# Reading a minibinder's interface with a bacterial N-acetyltransferase domain

The starting design is a 76-residue helical minibinder, set against a bacterial N-acetyltransferase domain-containing protein.

Target: MILETERLILRPWELTDAEYLFQYASHPAVGPIAGWSPHTSVKNSREIIENILSAPETYAVVLKELSHPVGSIGLKIGSASNKGIPDTEGEIGYWIGAPFWGQGLIPEASRKIMQHGFEDLGLQRLWCGYFDGNIKSKRVQEKCGFTYHHTANNVSCAIEGLLRTEHITCITRQEWERSH

Starting binder: MTPEEEARIYEFAGSLSKEQFAVLMKFYKNNGFGELEALLVAYEYLNQHGPEELDAFVEFAKKELEAEENDDDDQQ

In silico complex, binder last:
Amino acid sequence: MILETERLILRPWELTDAEYLFQYASHPAVGPIAGWSPHTSVKNSREIIENILSAPETYAVVLKELSHPVGSIGLKIGSASNKGIPDTEGEIGYWIGAPFWGQGLIPEASRKIMQHGFEDLGLQRLWCGYFDGNIKSKRVQEKCGFTYHHTANNVSCAIEGLLRTEHITCITRQEWERSH
Amino acid sequence: MTPEEEARIYEFAGSLSKEQFAVLMKFYKNNGFGELEALLVAYEYLNQHGPEELDAFVEFAKKELEAEENDDDDQQ
């Protein structure tokens, strides 16, 4: 599935993207703030494309101006999410390379993924979350119409030995239709 | 984390300039990290990339702290 916005192409990850994935996913601010460990090599990034980013509804965020990936966005439907949601609902996750923060790119990508989830896939509710203190991600979710649902404490993340607090947000199909 | 890993992390912390330490701690604490957790991430980055990349990251963190003070439009 290929989706398009004003500035972005959202497409499946390709093994040839590994060098760009490593360039951005190795940064110490990107993964750890989002709850995963920085990538360690181009080979590591290629393995992650092959084994993890190959999942359904997982997209490379390609900036049209540069013609290469600068981030990732995905939709985990039902049991693909670890949050115990039904098959009629999905969870959105995203990250973008540090040089591209503050440019409205993730809200732009998120709105397209939300449209796809509600209109093409018929989902009834979308979920998202941000770790406590991640003000940038909180604002992305607010701009996209997500509202606070609950807070989870002592959440395991990909960094061993760390427990985080995660604020969970959602938006129903009805809420989305009222503002779109 | 083991006591041995923790000791290496604090030895690394001692190798930072006062400015580097302050910038890194404020940056990660503003993102919900504790001190030890922030040092662990920075230590692993230094080991993988070297001191020039750590210096560049400190400069990146300084710019992000300035941007957060404005609190205008924001995204990740």

Every structure and outcome here comes from prediction rather than measurement.

The binder gathers around the target's stretch from His27 to Ile33. Helix 2 brings Phe27, Tyr28 and Asn31 to it, the following loop adds Phe33, helix 3 adds Val41 and Tyr45, and helix 4 adds Phe57 and Phe60. Farther along helix 4, Glu64 and Glu68 form salt bridges with target Lys136. Residues belong to the binder unless marked as the target's, and the starting design serves as the first lead.

## Helix 4 charges and the aromatics around helix 2

Is Glu52→Asp + Glu68→Ala predicted to improve recognition of the target? No; predicted recognition is about the same, and the current lead stays.

Position 52 on helix 4 has no steady target contact with either acid. Alanine at 68 gives up the salt bridge to target Lys136, which suggests that this pairing is dispensable, perhaps because Glu64 can serve the same lysine.

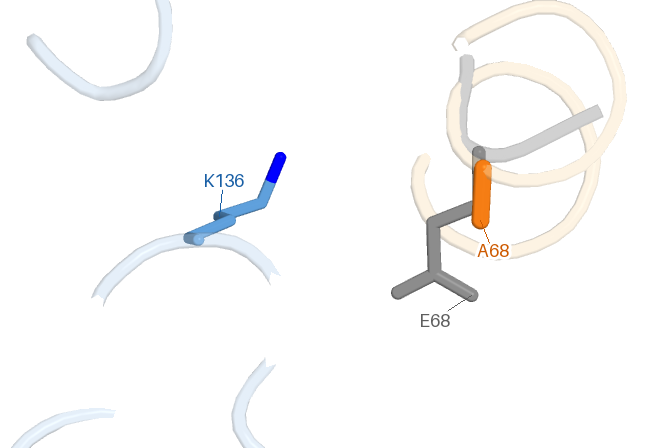
Glu68→Ala beside target Lys136, with the old side chain gray, the new one orange and the target's residues blue. Throughout, dashed lines are the polar contacts of just the one model drawn; the text goes by what most predictions agree on, which may be fewer bonds.

Is Phe27→Trp + Phe33→His + Glu37→Asn predicted to strengthen or weaken binding? It is predicted to weaken it, and the variant is dropped.

In the current lead, Phe27 rests on target Ala29 and Ile33, Phe33 on target Pro32, Leu162 and Arg164, and Glu37 on target Leu162. The variant cannot be placed reliably, so its contacts are unknown. A bulkier ring at 27 or a more polar one at 33 may suit this largely nonpolar surface poorly, but no single substitution can be blamed.

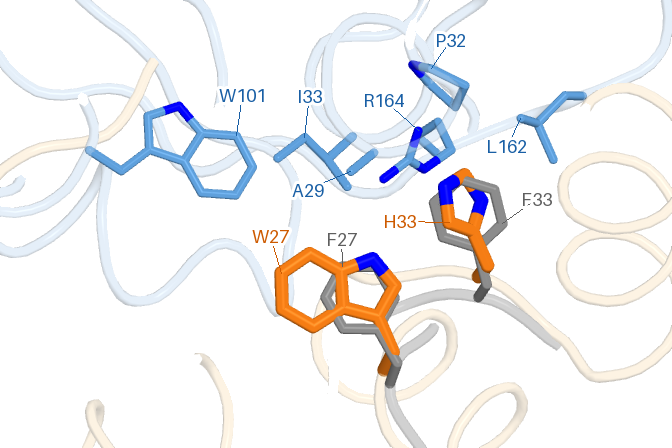
Phe33→His and Phe27→Trp among target Ala29, Pro32, Ile33, Leu162 and Arg164.

Should Tyr28→Arg + Phe33→Met bind more tightly than the current lead does? No, it is expected to bind less tightly, and it is not kept.

Tyr28 hydrogen-bonds to the backbone of target Pro28, while Phe33 offers a flat face to the patch around target Pro32. Both rings become flexible chains, and no dependable bound arrangement emerges. Losing the hydrogen bond, the ring packing or both could be responsible.

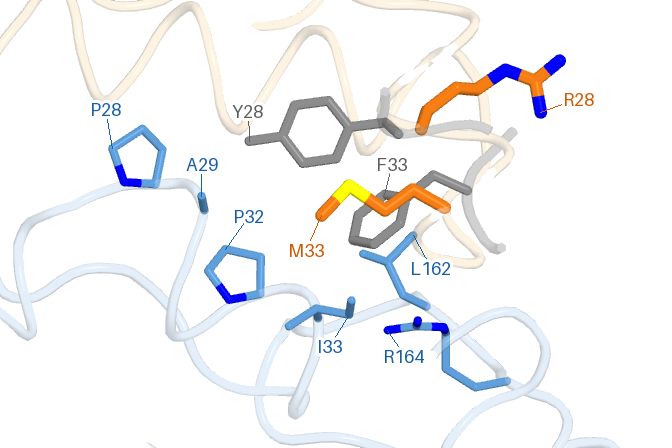
Phe33→Met and Tyr28→Arg with target Pro28, Pro32, Leu162 and Arg164.

## Along helices 3 and 4

Does Leu36→Pro + His49→Glu confer better modelled recognition? No; it is essentially unaffected, so the current lead stands.

Neither leucine nor proline at 36 engages the target steadily. Proline often disrupts helices, but may be tolerated this near the start of helix 3. His49 only grazes target Ser26, and glutamate finds no lasting partner. Tyr45 gains packing on target Pro32 and Ser37 and a hydrogen bond to that serine, without a net predicted benefit.

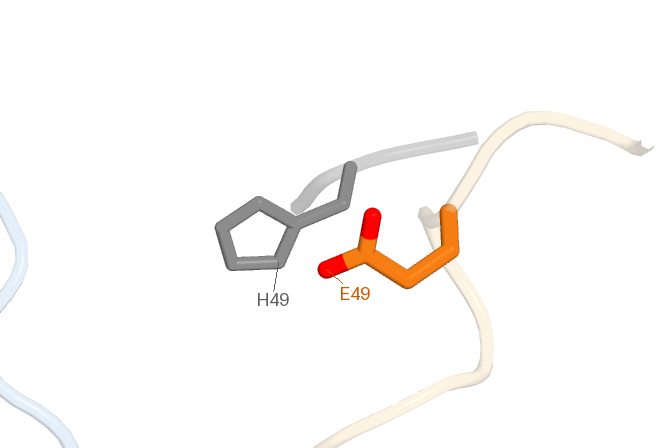
His49→Glu, with the old binder laid onto the new pose and no target residue near enough to draw.

Would Leu40→Gly + Phe57→Trp strengthen or weaken binding? The prediction is weaker binding, and both substitutions are left behind.

Leu40 has no steady target contact, whereas Phe57 sits against target His27, Pro28 and Ala29. The variant's position on the target is uncertain. Tryptophan may crowd this central site, or glycine may loosen helix 3, since a residue can support an interface without touching it.

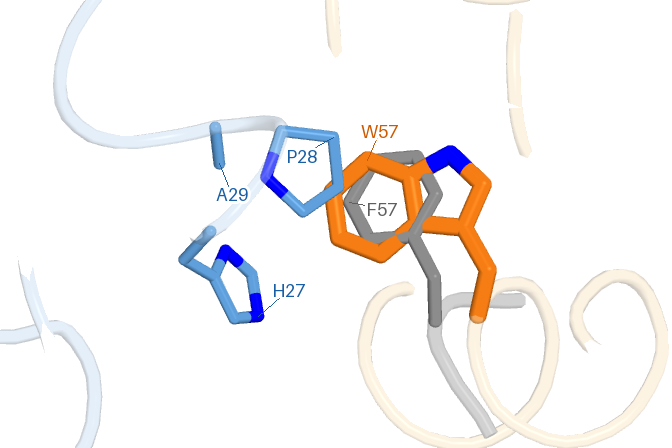
Phe57→Trp with target His27, Pro28 and Ala29.

Is Gln48→Leu + Asp71→Arg expected to bind more tightly than the current lead? No, about as tightly in the prediction, so nothing is carried forward.

Gln48 on helix 3 brushes target His39 and Thr40, and leucine settles against that threonine. On helix 4, Asp71 has no steady partner, while arginine puts a positive charge near target Lys136. Added packing and repulsion may cancel, or both may matter little.

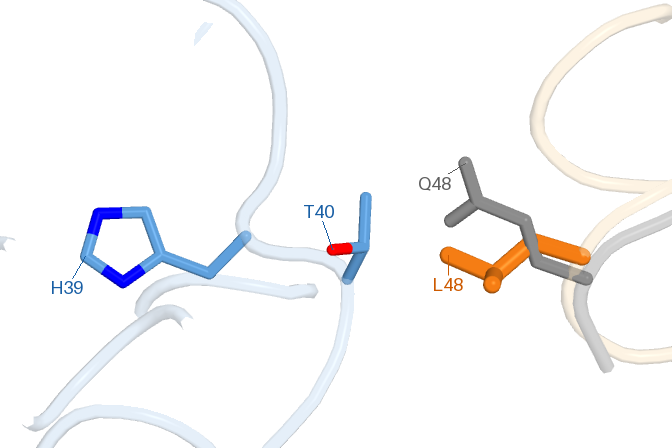
Gln48→Leu beside target His39 and Thr40.

## The binder's tail and the target's prolines

Does Phe60→Tyr + Asp71→Ala + Gln76→Ile improve computed recognition? No; it stays about level, and the current lead remains.

Phe60 lies against target His27, Ala29, Ala98 and Trp101, and tyrosine keeps only the histidine. Glu64 also loses its contacts with target Trp101 and Lys136. Residue 76 moves from target Trp101 to target Lys136 and Val140, while position 71 stays unengaged. The isoleucine's nonpolar packing might offset the losses, though the contacts cannot establish that.

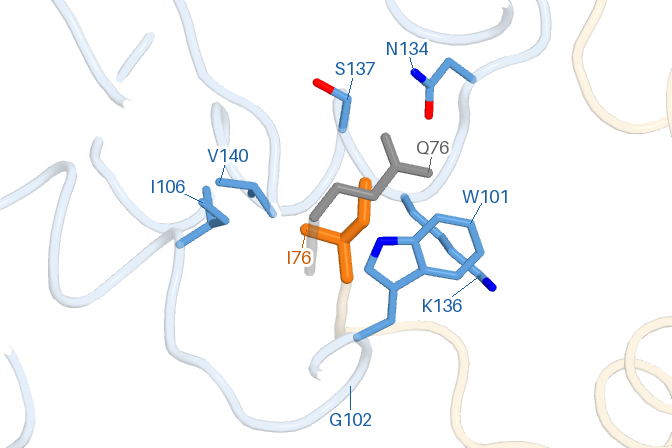
Gln76→Ile with target residues including Trp101, Lys136 and Val140.

Is Tyr28→Leu + Gln75→Asn predicted to make binding stronger or weaker? Predicted binding is weaker, and the variant is set aside.

Leucine has no hydroxyl to replace Tyr28's hydrogen bond to the backbone of target Pro28. Asparagine shortens a side chain that rests on target Gly102. No trustworthy pose results. Both replacements of Tyr28 accompany a setback, which points to that tyrosine, although each comes with another substitution.

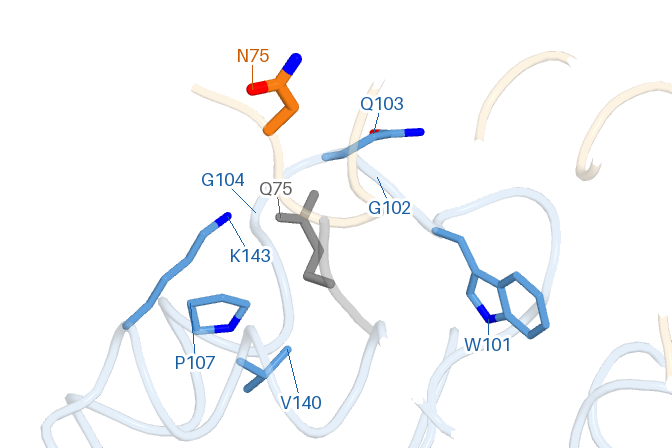
Gln75→Asn near target Trp101, Gly102 and Gln103, with the variant laid onto the earlier design's pose.

Does Val41→Trp + Tyr45→Leu hold the target more tightly in the model? No, less tightly, so the current lead is retained.

On helix 3, Val41 fits against target Pro28 and Pro32, and Tyr45 also covers the first of these prolines. The variant has no reliable placement. Tryptophan may be too large for the valine's space, and leucine removes an aromatic face of the kind that packs well on proline.

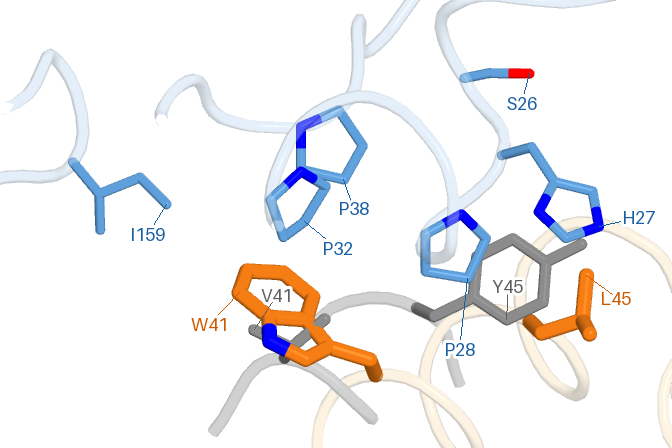
Val41→Trp and Tyr45→Leu around target Pro28, Pro32 and Pro38.

## The end of helix 3 and the loop after helix 2

Is Gln48→Asn + His49→Phe expected to improve recognition? Yes, predicted recognition improves, and this variant becomes the current lead.

Asn48 gives up glutamine's faint contacts, while Phe49 packs against target Pro28 where histidine only skimmed target Ser26. Tyr45 gains target Pro32, Pro38 and Ile159, and Val41 loses target Pro32. More aromatic packing on this proline-rich surface is a plausible explanation, though neither substitution is tested alone.

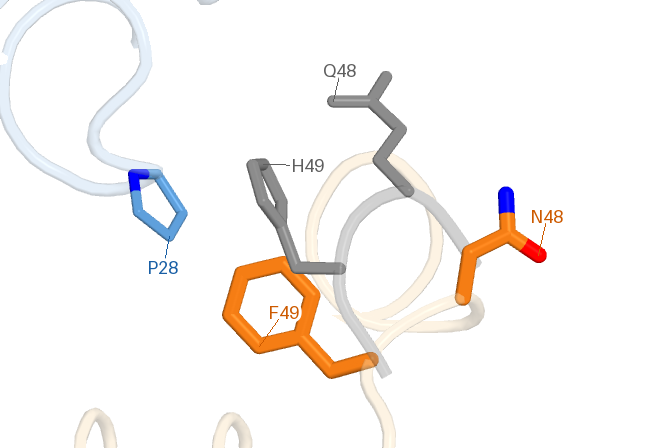
His49→Phe and Gln48→Asn with target Pro28, the old binder laid onto the new pose.

Should Gly32→Lys + Phe33→Leu + Asn48→Arg strengthen or weaken binding? It is predicted to strengthen it greatly, and all three substitutions enter the current lead.

Gly32 scarcely reaches the target, but lysine lies along target Asp132 and Gly133 and forms a salt bridge with the aspartate. Leu33 contacts target Pro32, whereas Phe33 in the preceding lead meets target Leu162 and Arg164. Unlike the unengaged asparagine, Arg48 reaches target Phe22 and Thr40 and hydrogen-bonds to the threonine's backbone.

Nearby, Val41 gains target Pro28 and Pro32, Phe49 gains target Phe22, and Tyr45 sheds its recently added contacts. The two long side chains probably add polar anchors around the nonpolar center, but the credit belongs to the combination.

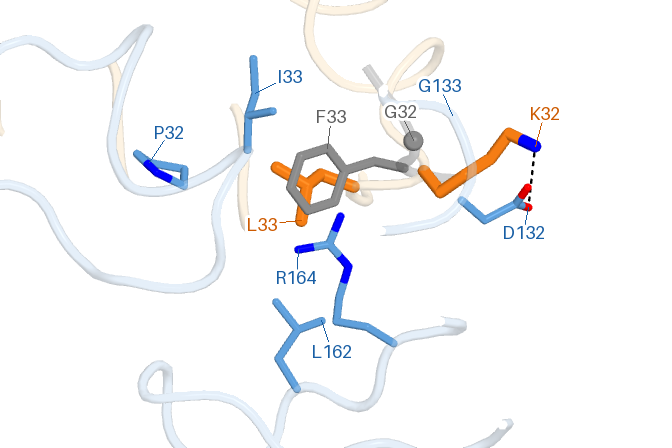
Phe33→Leu and Gly32→Lys with target Pro32, Asp132, Gly133, Leu162 and Arg164.

Is Lys32→Gly + Tyr45→Phe + Gln75→Glu computed to bind more tightly than the current lead? No, far less tightly by prediction, and it is discarded.

Glycine forfeits the salt bridge to target Asp132, although its backbone hydrogen-bonds to target Arg164. The ring at 45 shifts from target His27 and Pro28 to target Pro32, Ser37 and Pro38, and residue 75 moves from target Lys136 to target Gly104. Leu33 and Val41 each lose a proline contact, and Arg48 loses its hydrogen bond. New packing by Leu33 and Leu46 evidently does not compensate. The result fits a useful role for Lys32 without isolating it.

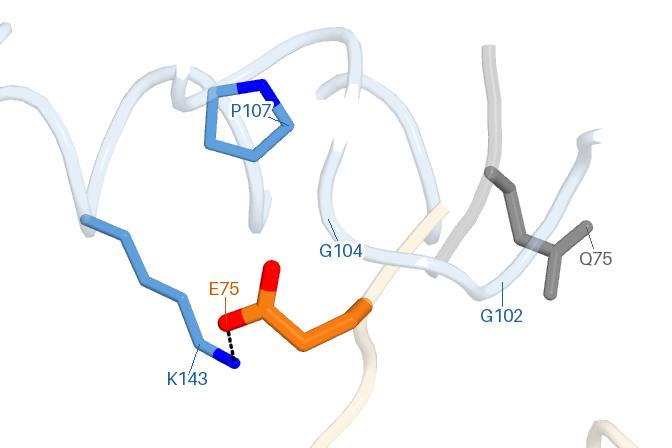
Gln75→Glu near target Gly102, Gly104, Pro107 and Lys143, with the old binder laid onto the new pose.

Does Leu33→Phe + Glu64→Leu + Glu68→Ser confer better predicted recognition? No, it worsens, and the current lead is unchanged.

Phe33 keeps target Pro32 and adds target Ile159 and Leu162. Leu64 still touches target Trp101 but cannot form a salt bridge with target Lys136, and Ser68 loses a marginal contact with that lysine. Arg48's hydrogen bond and Phe60's contact with target Ala29 also disappear. Removing both acids may cost more than removing Glu68 alone, or the larger residue at 33 may shift the fit.

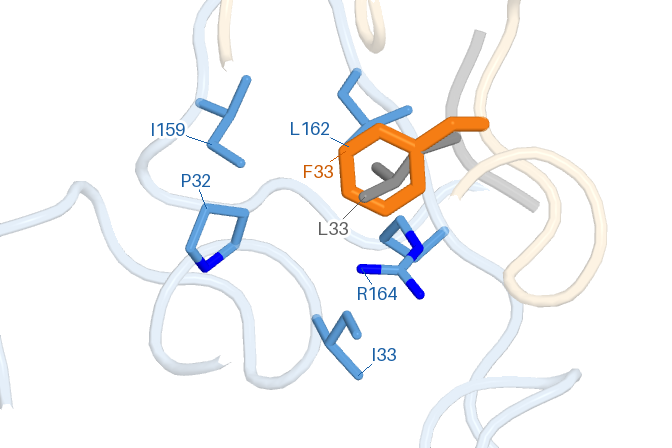
Leu33→Phe among target Pro32, Ile33, Ile159, Leu162 and Arg164.

## Helix 2 and the central patch

Is Asn31→Glu + Phe60→Tyr predicted to strengthen or weaken binding? It is predicted to weaken it severely, so neither substitution is kept.

Asn31 rests on target Ile33 and hydrogen-bonds through its backbone to target Arg164, while Phe60 spans target His27, Ala29, Ala98 and Trp101. The variant yields no convincing pose. Because Tyr60 is tolerated in an earlier variant, suspicion falls on placing a charged glutamate against the target's isoleucine. That variant differs at other positions too, so the inference is tentative.

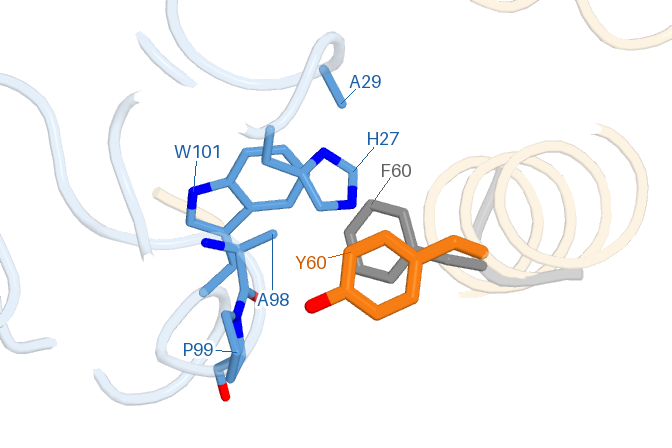
Phe60→Tyr with target His27, Ala29, Ala98, Pro99 and Trp101.

Would Leu24→Ile + Val41→Ile bind more tightly than the current lead does? Yes, it is predicted to bind more tightly, and it becomes the current lead.

Position 24 on helix 2 has no steady target contact before or after. Ile41 meets target Pro28 and Pro32, just as valine does. Leu33 gains target Leu162, and Lys32 loses target Gly133. One extra carbon may fill the space by the prolines better, but the contacts alone do not explain the gain.

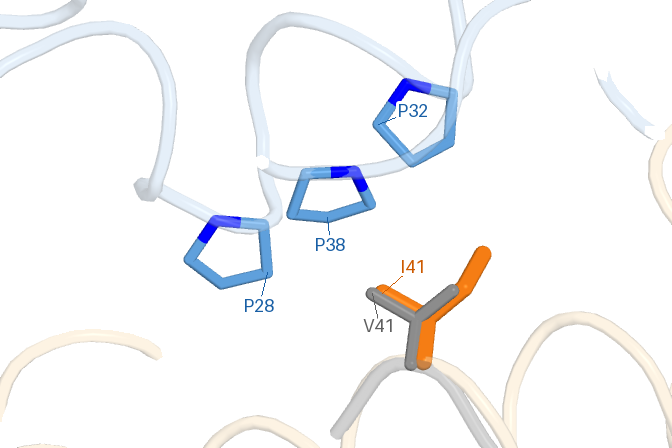
Val41→Ile with target Pro28, Pro32 and Pro38.

## The whole interface

The best design carries Leu24→Ile + Gly32→Lys + Phe33→Leu + Val41→Ile + Gln48→Arg + His49→Phe, and its predicted binding is far better than the starting design's.

Final binder: MTPEEEARIYEFAGSLSKEQFAVIMKFYKNNKLGELEALLIAYEYLNRFGPEELDAFVEFAKKELEAEENDDDDQQ

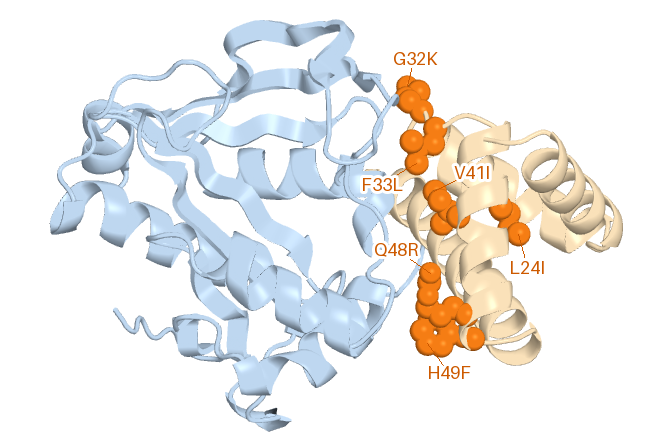
The final complex, with the target pale blue, the binder pale orange and side chains that differ from the start as orange spheres.

The predictions favor nonpolar cover over the target's His27 to Ile33 stretch. The binder supplies it with aromatic rings at 27, 45, 57 and 60 and medium-sized aliphatic side chains at 33 and 41, while Phe49 extends it to target Phe22 and Ser26. Tyr28 and the backbone of Asn31 add hydrogen bonds to target Pro28 and Arg164, respectively.

Around that center, the predictions favor polar side chains that reach a partner: lysine at 32 for target Asp132, arginine at 48 for the backbone of target Thr40, and glutamate at 64 for target Lys136. Asp71 pairs with target Arg139 in the final model, though positions 68 and 71 tolerate change in the starting design.

The changes to avoid are tryptophan at 27, 41 or 57, replacement of Tyr28, an acid at 31, a return to glycine at 32, and loss of both acids near target Lys136. Each is seen only alongside other substitutions, so each remains an inference about what this target prefers.